# A helical minibinder against a Corallococcus TerB family protein

The starting design was a 79-residue minibinder that laid two helices against its target, a TerB family tellurite resistance protein from Corallococcus.

Target sequence: MVTPSNPDSHFHIEVIKLLLQVATSDDRVTREEIEQIIDTARGFSVPLSELTALTQCLQEGKPLPPPNVTVLRENPTAVLEAVHALIARDGHIHEAEIEMTRQIRAMLGVTP

Starting binder: SEEEQILRMLEENEKLVNEQIEKIKKAARSGSPEERERVRRRSRRFLALLKIIRGDLKGEDAEIVERLIERLEAAEAAQ

On binder helix 1, L16 rested against target R102 and Q103, while E19 and K23 formed salt bridges with target R102 and E99. Helix 2 stretched from the target's charged D26–R28 loop, across M100, Q103 and M107, to V69 and R73. All structures and binding effects described here came from computer prediction, not from experiments.

## Helix 1 and the middle of helix 2

The first trial, L16→R, was predicted to bind much worse. The binder's leucine had lain against target R102 and Q103, and with arginine there, no reliable pose emerged. A positive charge beside R102 was probably a poor substitute for a nonpolar surface.

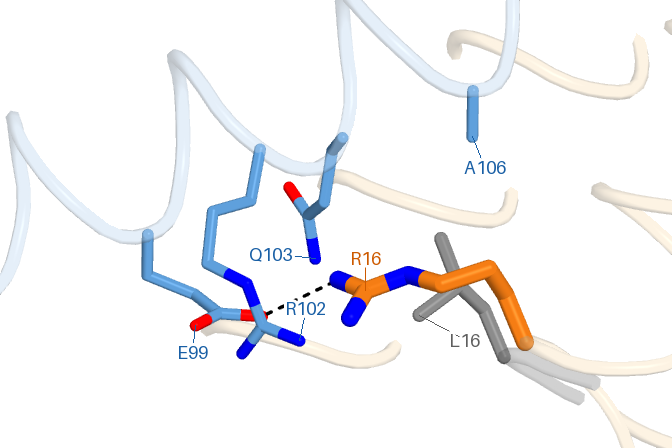
Binder L16→R near target R102 and Q103, with the old side chain gray, the new one orange and target residues blue. Only one of the repeated predictions is pictured each time, with dashes for its possible hydrogen bonds; the text follows the consensus of the predictions, so the two can differ.

For R42→A, the predicted effect was positive, and this became the working design. Arginine had touched target A96 and paired with E99, whereas alanine made no lasting contact. Elsewhere, binder R41 paired with target D26 and L49 reached target I104, though R44 lost its bridge to target D27. Removing a long side chain may have let helix 2 settle more comfortably.

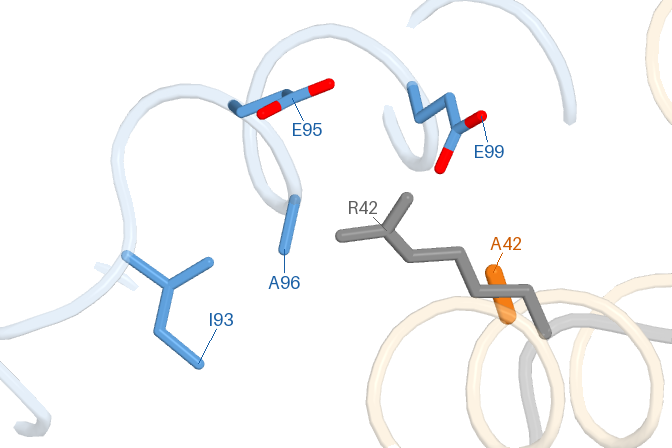
Binder R42→A near target A96 and E99.

E2→Y left predicted binding about the same and was not kept. Neither side chain at this end of the binder engaged the target.

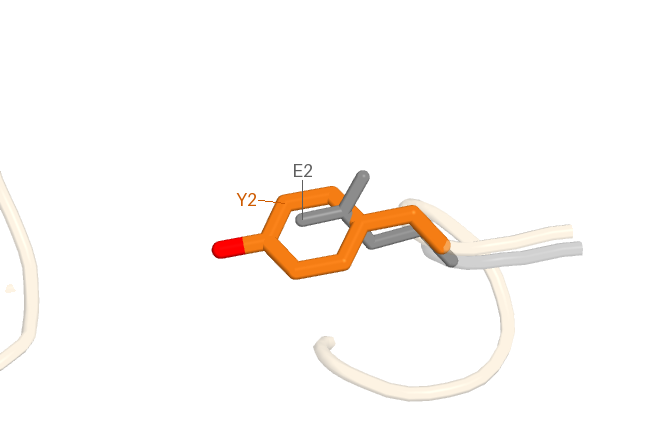
Binder E2→Y, with no target residue close enough to draw.

## The two ends of helix 2

D56→N was expected to enhance affinity and was carried forward. Aspartate had touched target V69 and paired with R73. Asparagine gave up that salt bridge, stayed against V69 and hydrogen-bonded to the backbone of P67 and V69. Its amide can donate hydrogen bonds, which a carboxylate cannot, and a neutral group may also be easier to bury here.

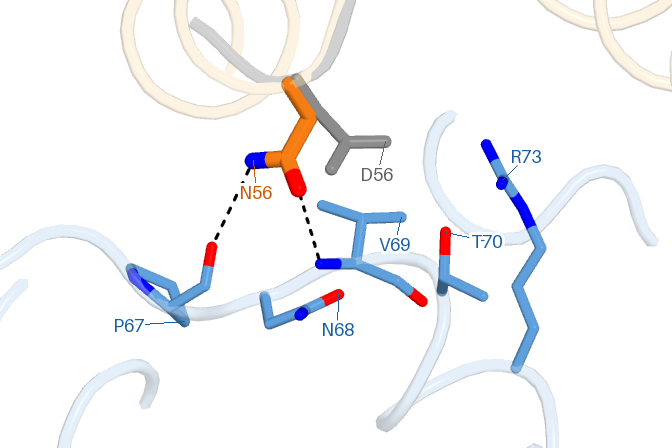
Binder D56→N beside target P67, V69 and R73.

With N56→F, the predicted effect was strongly negative. The binder no longer had a dependable placement. Phenylalanine could not make asparagine's bonds to the target backbone, and its ring may have been too large for the space beside V69.

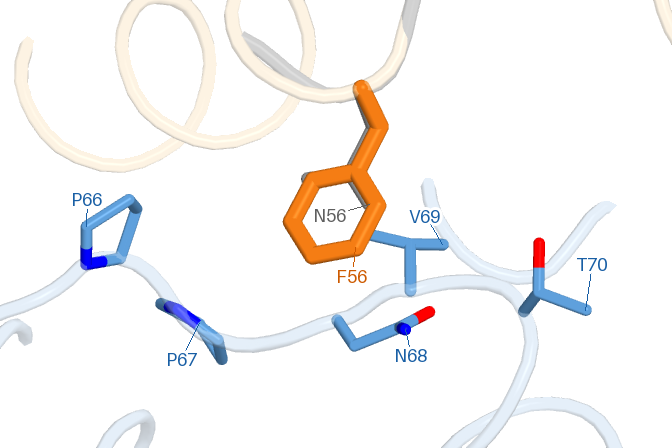
Binder N56→F, overlaid on the earlier pose near target P67 and V69.

E37→L was predicted to bind worse. Glutamate had formed a salt bridge with target R28, which leucine only grazed. A new hydrogen bond from binder N13 to the backbone of target A106 apparently did not make up for the lost pairing.

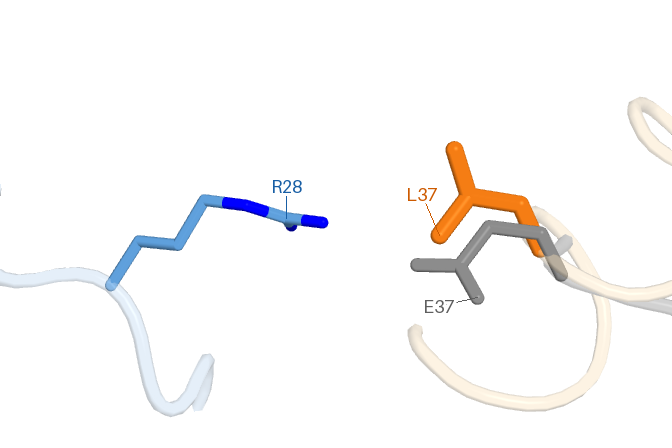
Binder E37→L beside target R28.

Together, E37→A, L49→F and N56→F were expected to reduce affinity sharply, and gave no trustworthy pose. The replacements removed the partner of target R28, enlarged the side chain against Q103 and I104, and put a ring beside V69. N56→F had been enough to unsettle the complex alone, so this trial said little about the other two.

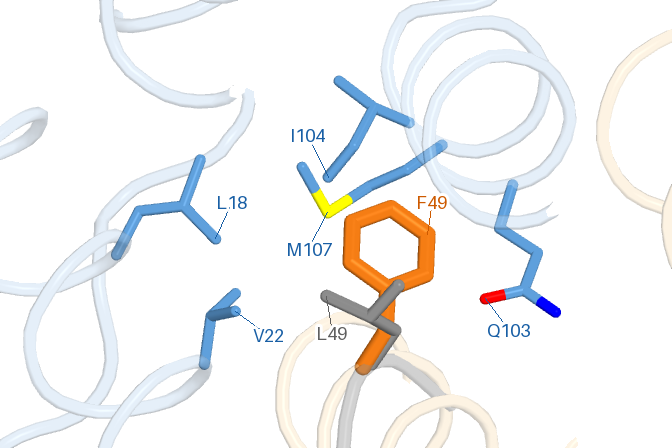
Binder L49→F, overlaid on the earlier pose among target L18, V22, Q103, I104 and M107.

## Along the target's E99–M107 helix

The predicted effect of E12→V was negative. In the working design, glutamate only brushed target A106 and P112. Valine sat more firmly on A106, and binder M9, N13 and R45 gained contacts too, so the contacts did not explain the result. Valine's low helix propensity may have contributed.

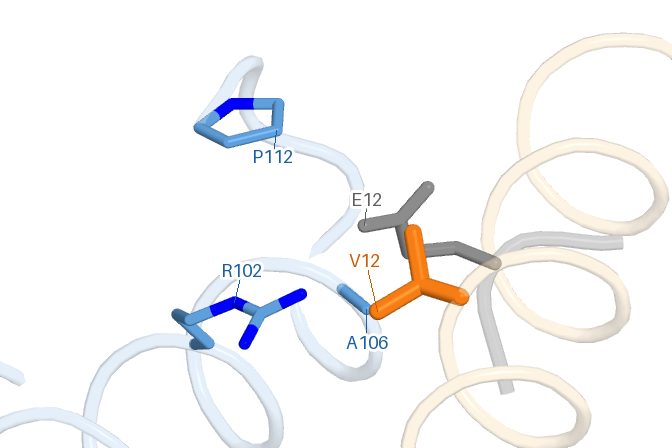
Binder E12→V near target A106 and P112.

E19→K was predicted to bind far worse. Glutamate had paired with target R102, while lysine found no stable partner. Reversing the charge likely turned attraction into repulsion, which a new bridge from binder R45 to target D26 did not offset.

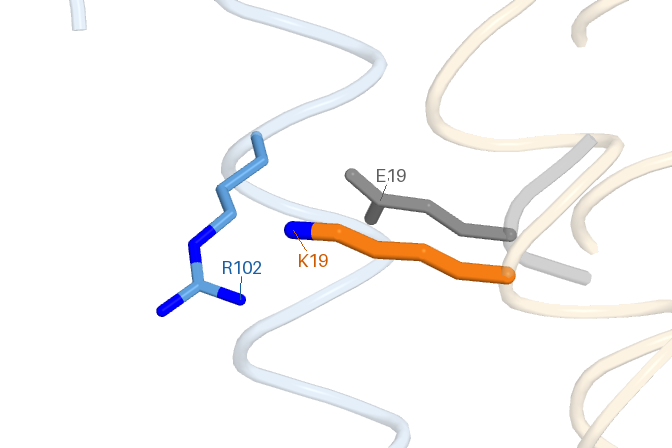
Binder E19→K near target R102.

Combining M9→F, N13→A and F46→V had a strongly negative predicted effect. Binder M9 had leaned on target M107, N13 had skimmed A106 and M107, and F46 had covered Q103. The variant could not be placed with confidence, and no single replacement could be blamed.

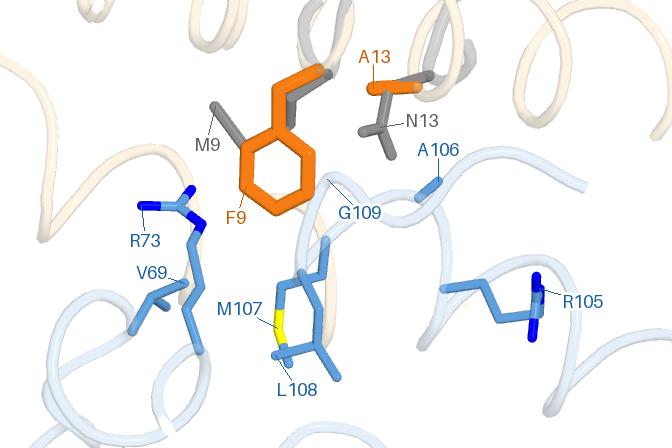
Binder M9→F and N13→A, overlaid on the earlier pose near target A106, M107 and G109.

On its own, L49→F made no clear difference to predicted binding, so leucine stayed. Leucine touched target Q103 and I104, and the ring extended that reach to L18, V22 and M107. This largely hydrophobic patch seemed to have room for a bigger side chain without rewarding it.

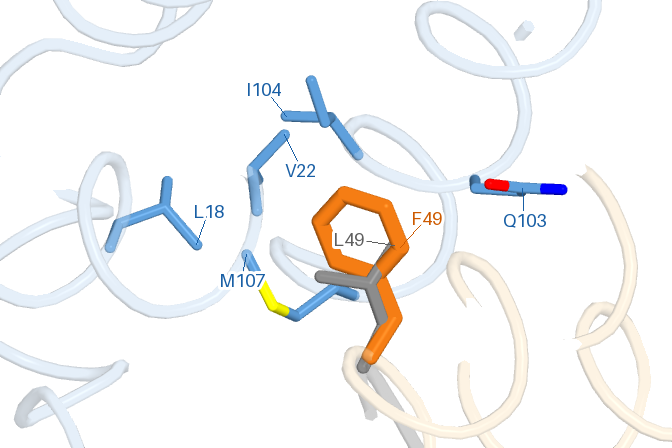
Binder L49→F among target L18, V22, Q103, I104 and M107.

K23→R was also neutral in the prediction and was set aside. Arginine preserved the salt bridge with target E99 and added close contact, but approached the like-charged R102. Farther off, binder R45 gained a bridge to target D26 while E37 lost its bridge to R28. These changes may have canceled out.

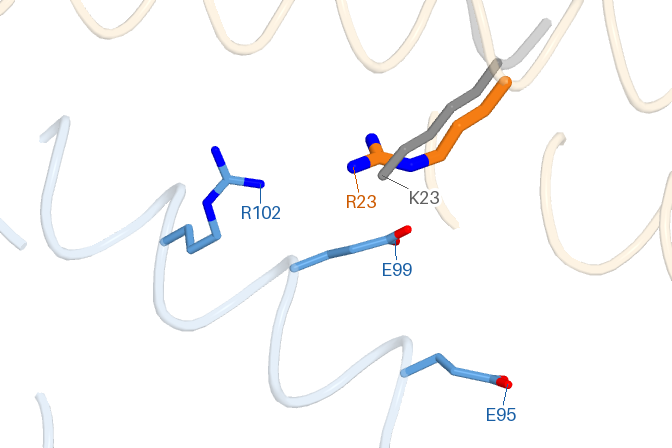
Binder K23→R near target E99 and R102.

I53→L was predicted to bind better and joined the working design. Both side chains lay against target M107. On helix 1, M9 shifted from target M107 to G109, and N13 settled against A106, hydrogen-bonding to its backbone. Leucine's different branching and greater liking for helices may have improved how both helices sat.

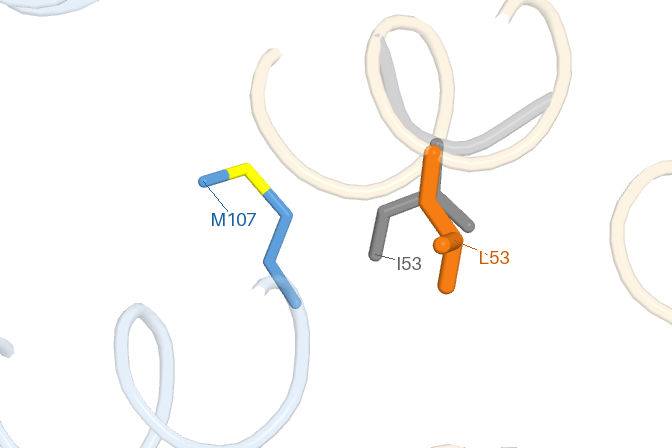
Binder I53→L against target M107.

## Across the face of both helices

The combination of F46→Y, L49→A and N56→P was expected to reduce affinity greatly. No convincing pose remained. Tyrosine added a hydroxyl near target Q103, alanine removed most of the side chain touching Q103, I104 and M107, and proline eliminated the amide bonded to the P67 and V69 backbone. Lost packing and proline's disruption of the helix were both plausible causes.

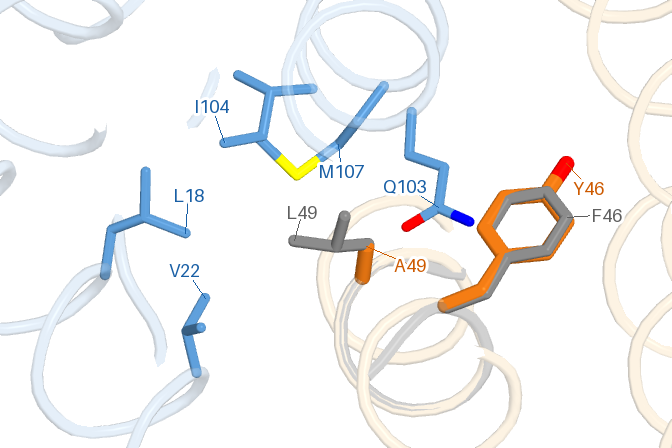
Binder L49→A and F46→Y, overlaid on the earlier pose near target V22, Q103, I104 and M107.

For L16→N, the predicted effect was strongly negative. Where leucine had fitted against target R102 and Q103, asparagine made only glancing contact with those residues and A106. Taken with the arginine result, this suggested that the position needed a nonpolar side chain to cover the hydrocarbon stems of those target residues.

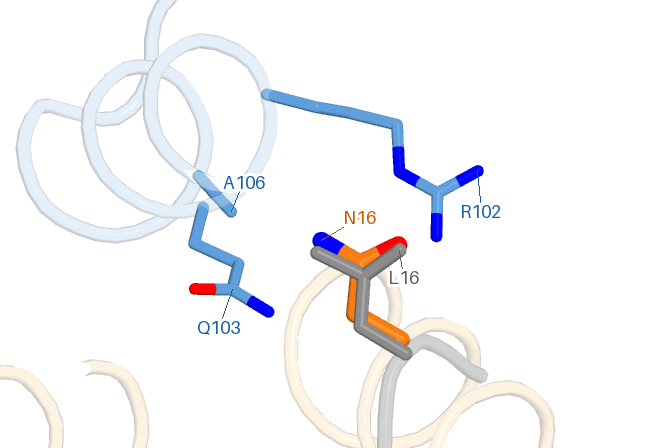
Binder L16→N near target R102, Q103 and A106.

E12→M, F46→Y and N56→V together were predicted to bind better, and all three were adopted. Glutamate had hardly reached target R102 and A106, but methionine lay along the G109, V110 and T111 loop, which valine at position 12 had not done. Tyrosine kept the contact with Q103. Valine at 56 stayed on V69 without asparagine's hydrogen bonds, so these were evidently dispensable in this setting. The backbone of binder A42 also gained a hydrogen bond to target Q103. None of the three was tested alone, so the credit belonged to the set.

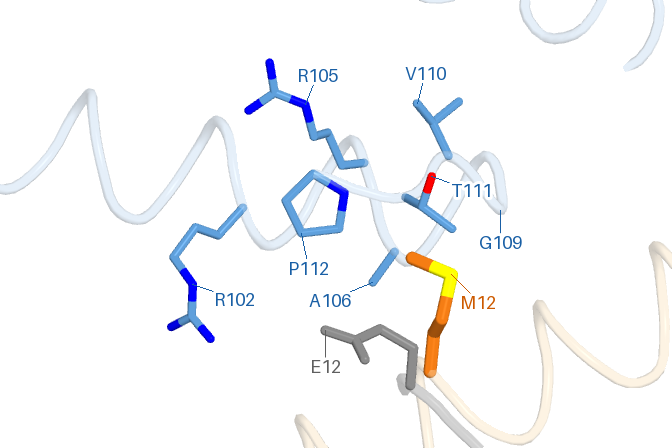
Binder E12→M near target A106, G109, V110 and T111.

Repeated on this working design, E37→L was predicted to bind much worse. With no glutamate to pair with target R28, the binder had no reliable pose. Binder R40 now lay near R28 as well, which may have made a negative charge there more valuable.

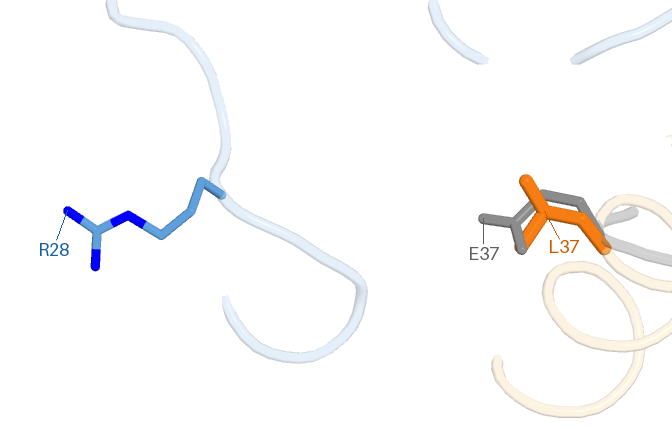
Binder E37→L beside target R28.

## What this target wants

The best design carried E12→M, R42→A, F46→Y, I53→L and D56→V, the last by way of asparagine. It was predicted to bind far better than the start, with a confidently modelled interface.

Final binder: SEEEQILRMLEMNEKLVNEQIEKIKKAARSGSPEERERVRRASRRYLALLKILRGVLKGEDAEIVERLIERLEAAEAAQ

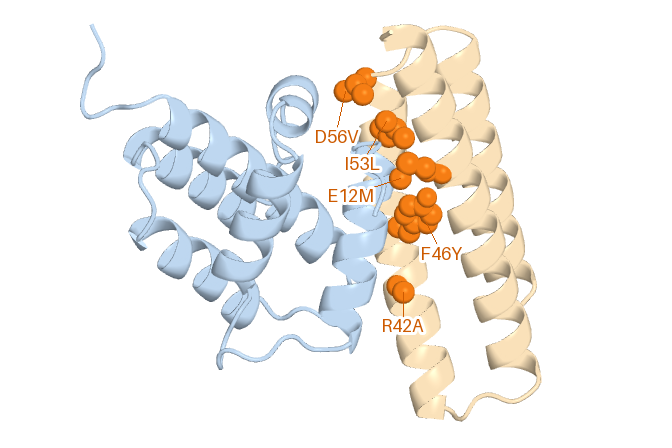
The final complex, with the target pale blue, the binder pale orange and side chains that differ from the start as orange spheres.

The predictions favor a hydrophobic center: binder L16 against target R102 and Q103, leucine or phenylalanine at 49 over V22, I104 and M107, and leucine at 53 against M107. Around it, they favor matched charges, with binder E19 facing target R102, E37 facing R28, and lysine or arginine at 23 facing E99.

Position 42 did better with alanine than arginine, and position 56 appears to suit a compact, neutral residue beside target V69. Methionine at 12, reaching the target's G109–T111 loop, and tyrosine at 46, over Q103, have support only as part of a combination, as does valine at 56.

The predictions argue against polar or charged side chains at 16, a positive charge at 19, leucine in place of glutamate at 37, valine at 12 and a bulky ring at 56. Extra contacts alone did not reliably improve predicted binding.